Antibody Fv mutants against muconolactone Delta-isomerase

The target, muconolactone Delta-isomerase: MEFLVRTVNNLPPDTPPERREELRRAERARARELREAGILKRLWRVPGTTGTVGLYEAADATELHDALASLPMFPWMTITVEPLATHPQEREA

The starting Fv, its heavy (HC) and light (LC) chains each numbered sequentially: VH: QVQLQQSGPRLVRPSQTLSLTCAISGDSGGVLFTLWSWIRQSPSRGLEWLGRTVLRKLPRNDYAVSVKSRITVNPDTSRNQFTLQLNSVTPEDTALYYCAHRGFGLLGSSFHYWGQGTLVTVSS VL: QSALTQPASVSGSPGQSITISCTGTSSDVGRGDPVSWYQQHPDKAPKVLLYDVDKRPSGVSSRFSGSKSGNTASLTISGLQAEDQADYHCSSYTDNNEYVFGGGTKLTVL

Predicted starting complex, target first:
């Protein structure tokens, strides 16, 4: 199944710079692992925000949740998930 | 701590299939969607990454271009192991074969855990 | 035919510093992706020495340091010791999501 996942990162602005950079490195590393595993397919930045849009592929909602919960920034994320069905026009492609 | 134990035949005849198994034990730490690789080493080519798999319901495999047409790596989540199959081998496939696991998080670009190695000889 | 070029051998005396180079291309070492270094003693599997260019795993001495500039990564071993005699391999991630290794460098401690 594919899922469109929208996130906003709410890491406190007063987070020490060293801690912020540590979390960013860990987030990039984990996102790479999810991409290599075939779960994370693509990421976009929402211009002018800390928000992202991600296309995920997971077997079910539990696998998707486990993937998202494994991200280092998860405790500070506001997450919206939209499950996607195959459009009839794509069944012939 | 993760431990990798390799098994399989050490002599294979040309044109046959090389088949190795890597059994995973120890504490995986609850880390999900972990990636597992096969790497070989020979005097003429040094270390070569061959391919990887992921232990998940929808496994994804990636293979080195040099072996892509001949290689299969299969996960077996029920036995906590994964296998290498390399078809149509030649004497140039003689090497020390390792299974290996990448680290987690910031360590994920490096192979921190290695099997003991299996020297596979391809000879008549 | 290694994808990354390392010197075949280097040598040094105890207490000296040595540097091992690892040269690739803009498609591997020259990318923003991590470069790793492995130490390998005879009859043993490689051991991670440095990851992400210059980061040391727990238990690795601060005598080992790394850097990268353009398409070349470097491993520096300071205060050379007899137990540093080993083979050293660099690795990088490519545009095609493959790992590539250098041909290896044999370090001899005189």
């Amino acid at each position: 199944m594919e899922f469109l996942v929208r996130t906003v990162n709410n890491l406190p602005p007063d987070t020490p710079p060293e801690r912020r950079e540590e979390l960013r490195r860990a987030e990039r590393a984990r996102a790479r692992e999810l991409r290599e595993a075939g779960i994370l397919k693509r990421l976009w930045r929402v211009p002018g925000t800390t928000g992202t849009v991600g296309l995920y592929e997971a077997a079910d909602a539990t696998e998707l949740h486990d993937a998202l919960a494994s991200l280092p920034m998860f405790p500070w994320m506001t997450i919206t998930v939209e499950p996607l069905a195959t459009h009839p026009q794509e069944r012939e492609a | 701590q993760v431990q990798l134990q390799q098994s399989g035949p050490r002599l294979v005849r040309p044109s046959q299939t090389l088949s190795l198994t890597c059994a995973i034990s120890g504490d995986s730490g609850g880390v999900l969607f972990t990636l597992w690789s096969w790497i070989r080493q020979s005097p003429s080519r040094g270390l070569e990454w061959l391919g990887r798999t992921v232990l998940r319901k929808l496994p994804r495999n990636d293979y080195a271009v040099s072996v892509k047409s001949r290689i299969t790596v299969n996960p077996d989540t029920s036995r906590n192991q994964f296998t290498l199959q390399l078809n149509s081998v030649t004497p140039e496939d003689t090497a020390l074969y390792y299974c290996a696991h990448r680290g987690f998080g910031l360590l994920g670009s490096s192979f921190h855990y290695w099997g003991q190695g299996t020297l596979v000889t391809v000879s008549s | 035919q290694s994808a990354l070029t390392q010197p075949a051998s280097v040598s040094g005396s105890p207490g000296q510093s040595i540097t091992i180079s690892c040269t690739g291309t803009s498609s591997d070492v020259g990318r923003g992706d991590p470069v790793s270094w492995y130490q390998q003693h005879p009859d043993k599997a490689p051991k991670v020495l440095l990851y992400d260019v210059d980061k040391r795993p727990s238990g690795v001495s601060s005598r080992f340091s790394g850097s990268k500039s353009g398409n070349t990564a470097s491993l520096t071993i300071s205060g050379l010791q007899a137990e540093d005699q080993a083979d050293y391999h660099c690795s990088s991630y490519t545009d095609n999501n493959e790992y590539v290794f250098g041909g290896g460098t044999k370090l001899t401690v005189l």

All structures and effects described here are a model's predictions, unverified by experiment.

1. Q: In the starting design, the first reference, HC Phe33 rests against target Ile39, Glu63, Asp66 and Ala67, while LC Pro34 grazes target Arg32. Is mutating HC phenylalanine 33 to isoleucine and LC proline 34 to serine harmful or helpful? A: Helpful, the model suggests, and this mutant becomes the reference. HC Ile33 meets target Ala37 and Ile39, LC Ser34 still grazes target Arg32, and LC Asp52 gains a salt bridge to that arginine. Isoleucine may fit the small nonpolar patch better, though either mutation could be responsible.

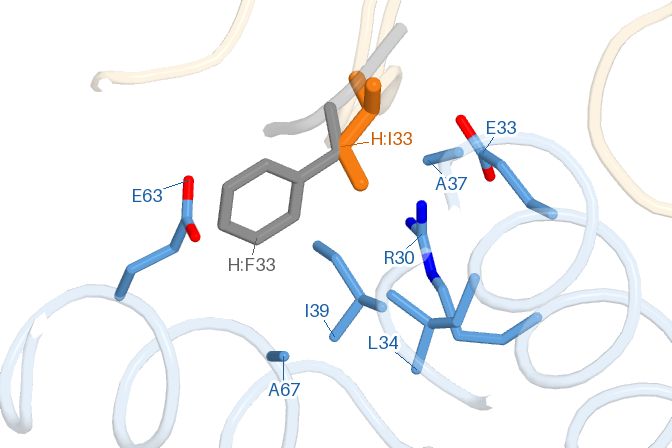
HC phenylalanine 33 (gray) to isoleucine (orange), with target residues in blue, including Ala37, Ile39 and Glu63. Each close-up shows one of several predicted models, with close polar atoms joined by dashes; the description keeps to bonds found in a majority of the models.

2. Q: HC Gly108 and Ser109 lightly touch target Arg32, the serine also brushing target Glu36. Should mutating HC glycine 108 to lysine and serine 109 to isoleucine keep, gain or lose binding? A: It is likely to lose binding. Neither new residue holds a target contact, so their bulk may simply disturb CDR-H3.

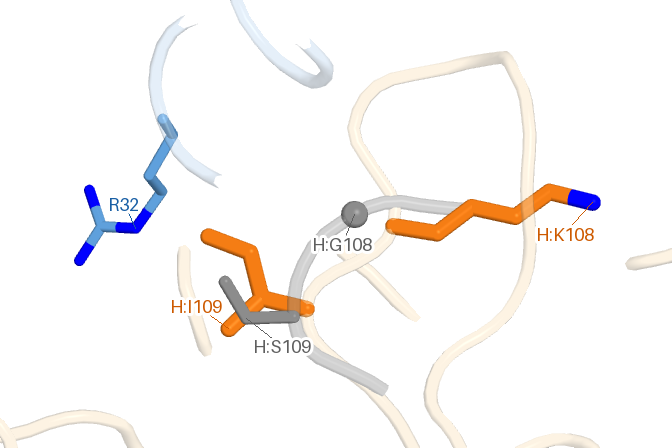
HC glycine 108 to lysine and serine 109 to isoleucine near target Arg32, with the old binder overlaid on the new pose.

3. Q: HC Gly105 just reaches target Ala29. Explain briefly how HC glycine 105 to glutamine changes binding. A: It boosts predicted binding and is carried forward. HC Gln105 lies against target Arg30, and neighboring HC Phe104 settles onto target Glu33, Leu34 and Ala37. The added side chain may help seat CDR-H3 along this helix.

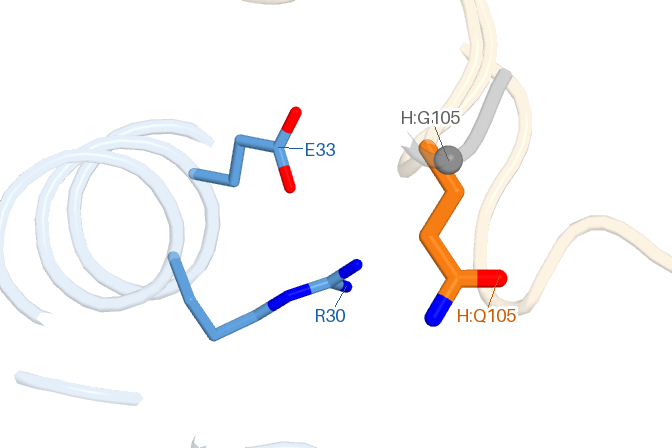
HC glycine 105 to glutamine near target Arg30 and Glu33, with the old binder overlaid on the new pose.

4. Q: LC Gly32 has no lasting target contact. After LC glycine 32 to tyrosine, how well does the Fv bind? A: Probably about as well as before, so the reference stands. The ring leans on target Arg32, but LC Tyr93 loses its hydrogen bond to the target Glu36 backbone, perhaps cancelling the benefit.

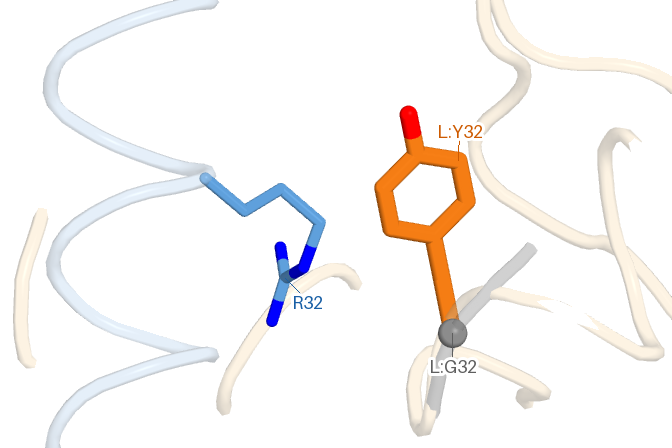
LC glycine 32 to tyrosine, with target Arg32.

5. Q: HC Leu35 touches target Glu36. LC Tyr93 lies against target Arg32 and Glu36, hydrogen bonding to the latter's backbone. Is mutating HC leucine 35 to arginine and LC tyrosine 93 to glutamine harmful or helpful? A: Very harmful, by prediction. HC Arg35 bonds to the target Glu33 backbone and LC Gln93 to target Arg32, but HC Phe104 loses its packing. The new polar contacts seem a poor trade for aromatic ones.

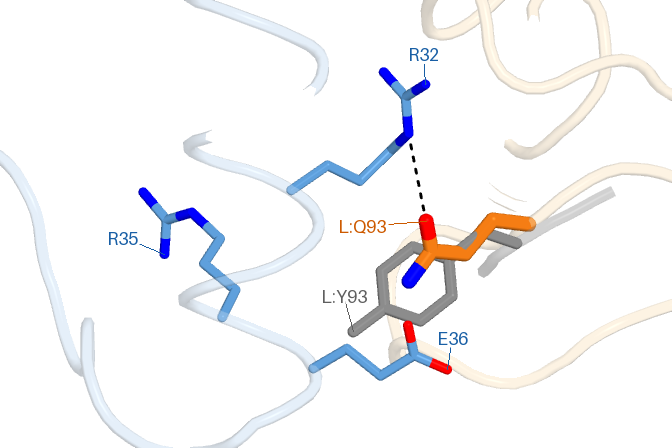
LC tyrosine 93 to glutamine, with target Arg32, Arg35 and Glu36.

6. Q: HC Ile33 contacts target Ala37 and Ile39, and HC Gln105 contacts target Arg30. Is a mutant with HC isoleucine 33 to phenylalanine and glutamine 105 to leucine expected to keep, gain or lose binding? A: It is likely to lose a great deal. HC Phe33 spreads across a broader patch and HC Leu105 meets target Ala29 and Glu33, but the pose shifts and HC Phe104 leaves target Leu34 and Ala37. The two rings may compete for space.

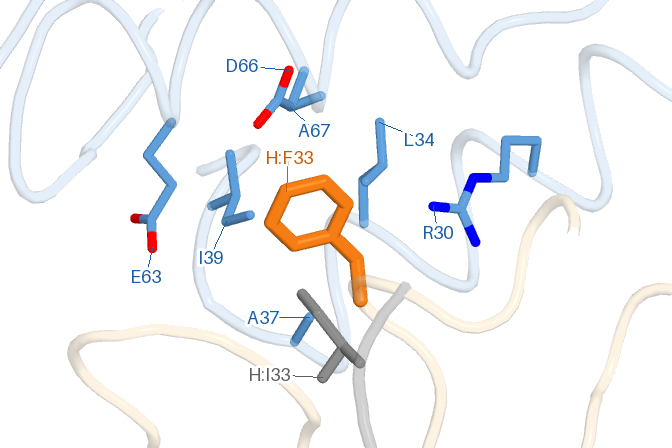
HC isoleucine 33 to phenylalanine, with target residues including Leu34, Ile39 and Asp66.

7. Q: HC Phe104 covers target Glu33, Leu34 and Ala37, while LC Ser34 sits against target Arg32. Explain how HC phenylalanine 104 to asparagine with LC serine 34 to phenylalanine changes binding. A: The pair sharply erodes predicted binding. HC Asn104 holds no contact, LC Phe34 only skims target Arg32, and HC Arg52 loses its salt bridge to target Glu36. Removing a hydrophobic anchor is a plausible cause, as is crowding at LC 34.

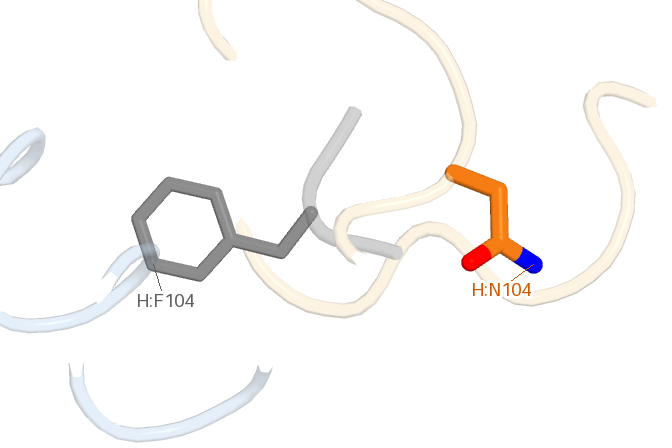
HC phenylalanine 104 to asparagine, with the old binder overlaid on the new pose and no target residue near enough to draw.

8. Q: LC Asp54 forms a salt bridge with target Arg25, and LC Tyr93 holds target Arg32 and Glu36. After LC aspartate 54 to glutamine and tyrosine 93 to glutamine, how well does the Fv bind? A: Probably far less well. LC Gln54 disengages, LC Gln93 keeps only glancing contacts, and LC Asp33 and Asp52 lose their bonds to target Arg25. Both the missing charge and the missing ring could matter.

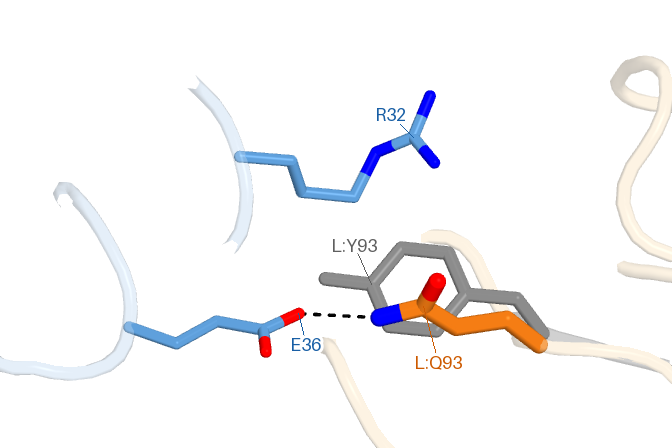
LC tyrosine 93 to glutamine near target Arg32 and Glu36, with the old binder overlaid on the new pose.

9. Q: LC Asp54, in CDR-L2, pairs with target Arg25. Is LC aspartate 54 to leucine alone harmful or helpful? A: Very harmful, according to the model. Leucine makes no stable contact, LC Asp52 loses its hydrogen bond to target Arg25, and HC Gln105 leaves target Arg30. This isolates the position and suggests that its negative charge is important.

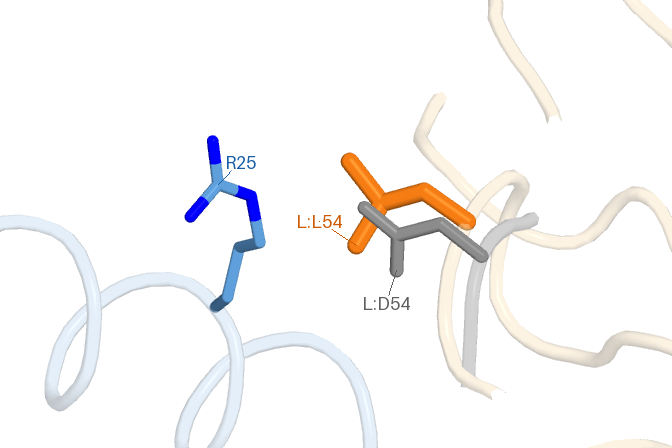
LC aspartate 54 to leucine, with target Arg25.

10. Q: HC Leu32 brushes target Asp66 and Ser70, and LC Ser34 adjoins target Arg32. Should mutating HC leucine 32 to asparagine and LC serine 34 to glutamate keep, gain or lose binding? A: It is likely to lose binding. HC Asn32 grazes target Arg30, and LC Glu34 gains a salt bridge to target Arg32. That bridge may not repay the loss of HC Gln105's packing and LC Tyr93's hydrogen bond.

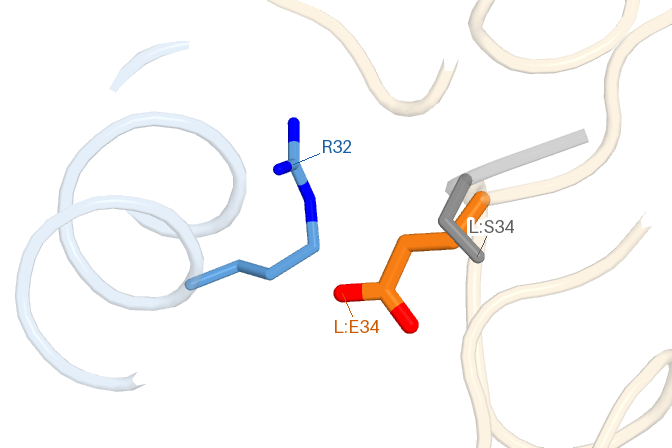
LC serine 34 to glutamate, with target Arg32.

11. Q: HC Arg60 rests on Gly38 in a target loop. Explain how HC arginine 60 to threonine changes binding. A: It erodes modelled binding. Threonine scarcely reaches target Ala37 and Gly38, and LC Tyr93 loses its bond to the target Glu36 backbone. The side chain is probably too short.

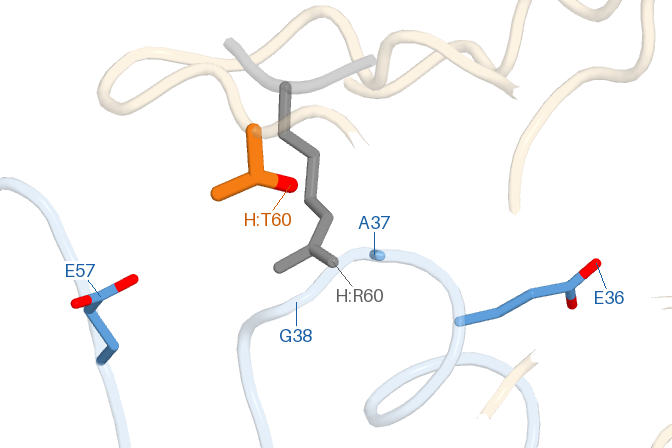
HC arginine 60 to threonine, with target Glu36, Ala37, Gly38 and Glu57.

12. Q: HC Arg52 pairs with target Glu36. HC Arg56 pairs with target Glu63, touches target Ile39 and bonds to the backbones of target Ala37 and Glu57. After HC arginine 52 to tyrosine and arginine 56 to glycine, how well does the Fv bind? A: Probably much less well. HC Tyr52 bonds to the target Glu36 backbone, but HC Gly56 holds nothing. HC Arg60 takes over bonds to target Glu57 and Glu63, apparently too little to replace two positive side chains facing acidic residues.

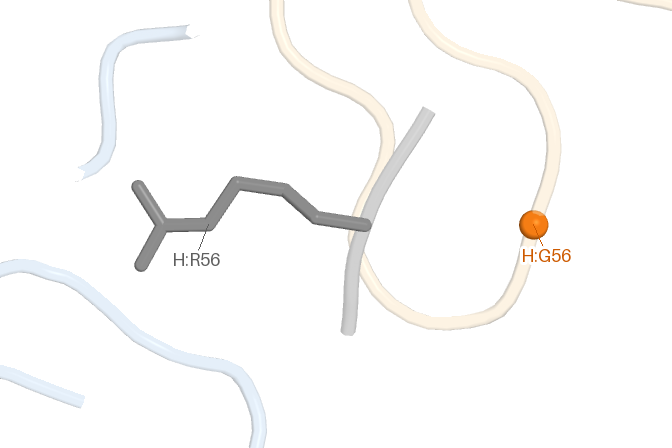
HC arginine 56 to glycine, with the old binder overlaid on the new pose and no target residue near enough to draw.

13. Q: HC Gly108 skims target Glu33, and LC Tyr93 engages target Arg32 and Glu36. Is mutating HC glycine 108 to aspartate and LC tyrosine 93 to serine harmful or helpful? A: It is predicted to be very harmful. HC Asp108 finds no steady partner, LC Ser93 only grazes target Arg32, and HC Phe104 loses its packing. Serine probably cannot fill the ring's space, and target Glu33 may repel the aspartate.

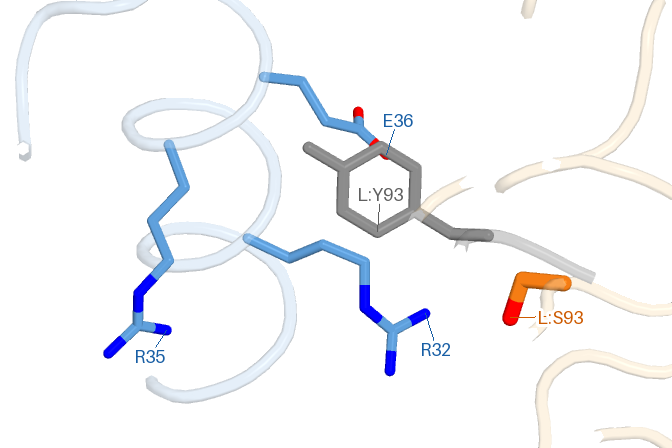
LC tyrosine 93 to serine, with target Arg32, Arg35 and Glu36.

14. Q: HC Leu35 contacts target Glu36, and HC Arg60 contacts target Gly38. Should mutating HC leucine 35 to phenylalanine and arginine 60 to lysine keep, gain or lose binding? A: It is likely to gain binding, and this mutant becomes the reference. HC Phe35 spans target Glu36 and Ala37, HC Lys60 still reaches target Gly38, and HC Lys57 engages target Glu63. HC Arg52 trades its salt bridge for a bond to the target Glu36 backbone. Broader packing with preserved reach may explain the gain, though neither mutation is tested alone.

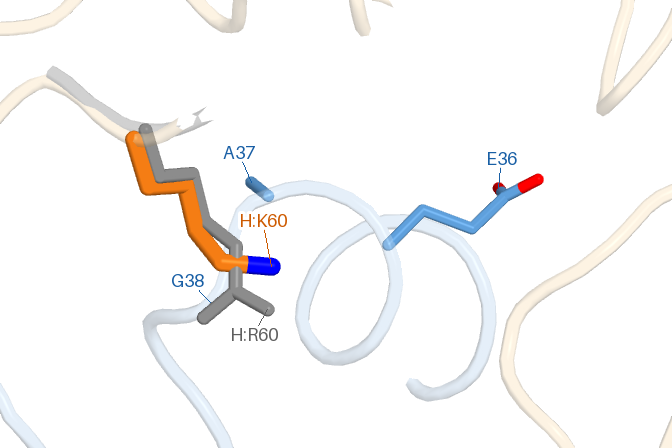
HC arginine 60 to lysine, with target Glu36, Ala37 and Gly38.

15. Q: LC Asp33 makes salt bridges with target Arg25 and Arg28 and a backbone hydrogen bond with target Arg32. Explain how LC aspartate 33 to glycine changes binding. A: It is expected to erode binding. Glycine merely brushes target Arg32, and LC Tyr99 stops packing against target Glu36. The lost charge pairing is the likely cause.

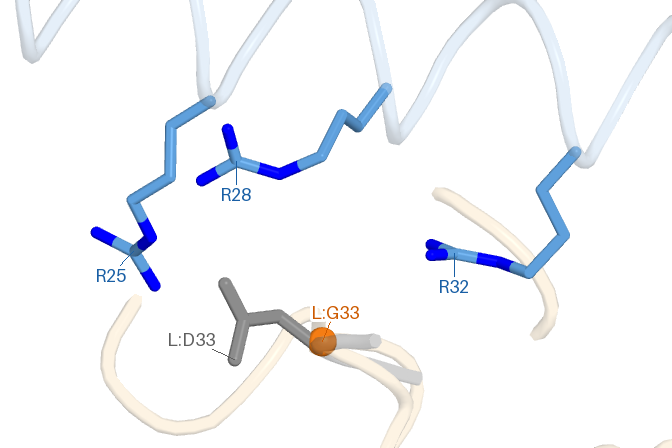
LC aspartate 33 to glycine, with target Arg25, Arg28 and Arg32.

16. Q: LC Ser34 touches target Arg32, and LC Asp54 pairs with target Arg25. After LC serine 34 to lysine and aspartate 54 to asparagine, how well does the Fv bind? A: Probably far less well. LC Lys34 puts a positive charge against target Arg32, while LC Asn54 loses the salt bridge. Both mutations seem ill suited to this basic patch.

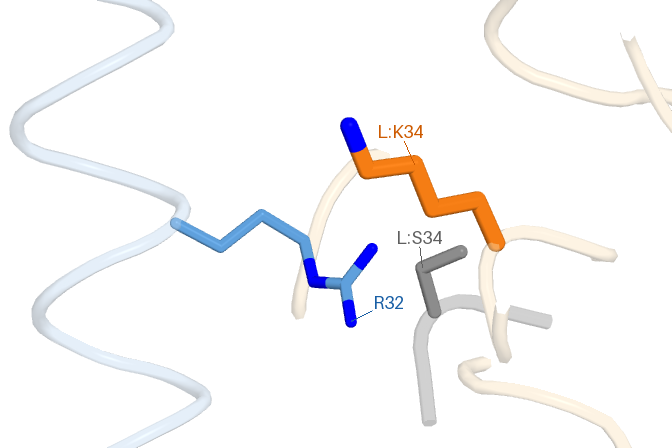
LC serine 34 to lysine, with target Arg32.

The best design overall is mutant 14, predicted to bind far better than the start. It carries HC Ile33, Phe35, Lys60 and Gln105, plus LC Ser34: VH: QVQLQQSGPRLVRPSQTLSLTCAISGDSGGVLITFWSWIRQSPSRGLEWLGRTVLRKLPKNDYAVSVKSRITVNPDTSRNQFTLQLNSVTPEDTALYYCAHRGFQLLGSSFHYWGQGTLVTVSS VL: QSALTQPASVSGSPGQSITISCTGTSSDVGRGDSVSWYQQHPDKAPKVLLYDVDKRPSGVSSRFSGSKSGNTASLTISGLQAEDQADYHCSSYTDNNEYVFGGGTKLTVL

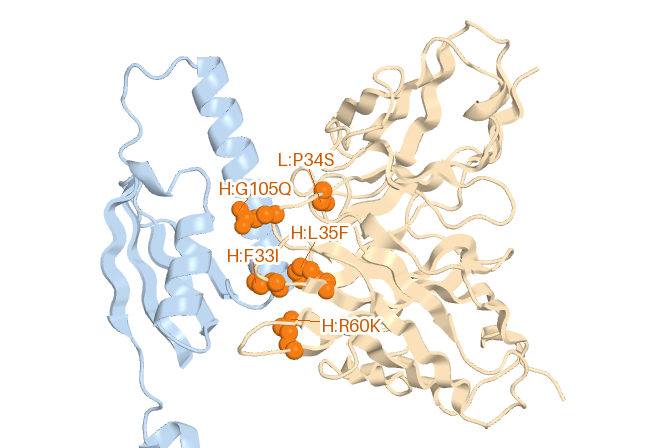
The whole final complex, with the target pale blue, the Fv pale orange and side chains that differ from the start as orange spheres.

The predictions favor matching the target's charges: aspartates at LC 33 and 54 for the basic patch around target Arg25, and arginines at HC 52 and 56 for target Glu36 and Glu63. They also favor aromatic rings at HC 35, HC 104 and LC 93 against the target helix, isoleucine at HC 33, glutamine at HC 105, a long basic side chain at HC 60 and a small serine at LC 34. Single mutations support the choices at HC 60, HC 105, LC 33 and LC 54, while the rest are inferred from pairs. The model argues against neutralizing those LC aspartates, placing positive charge beside target Arg32, enlarging HC 108 and 109, or giving up aromatic packing for extra polar contacts.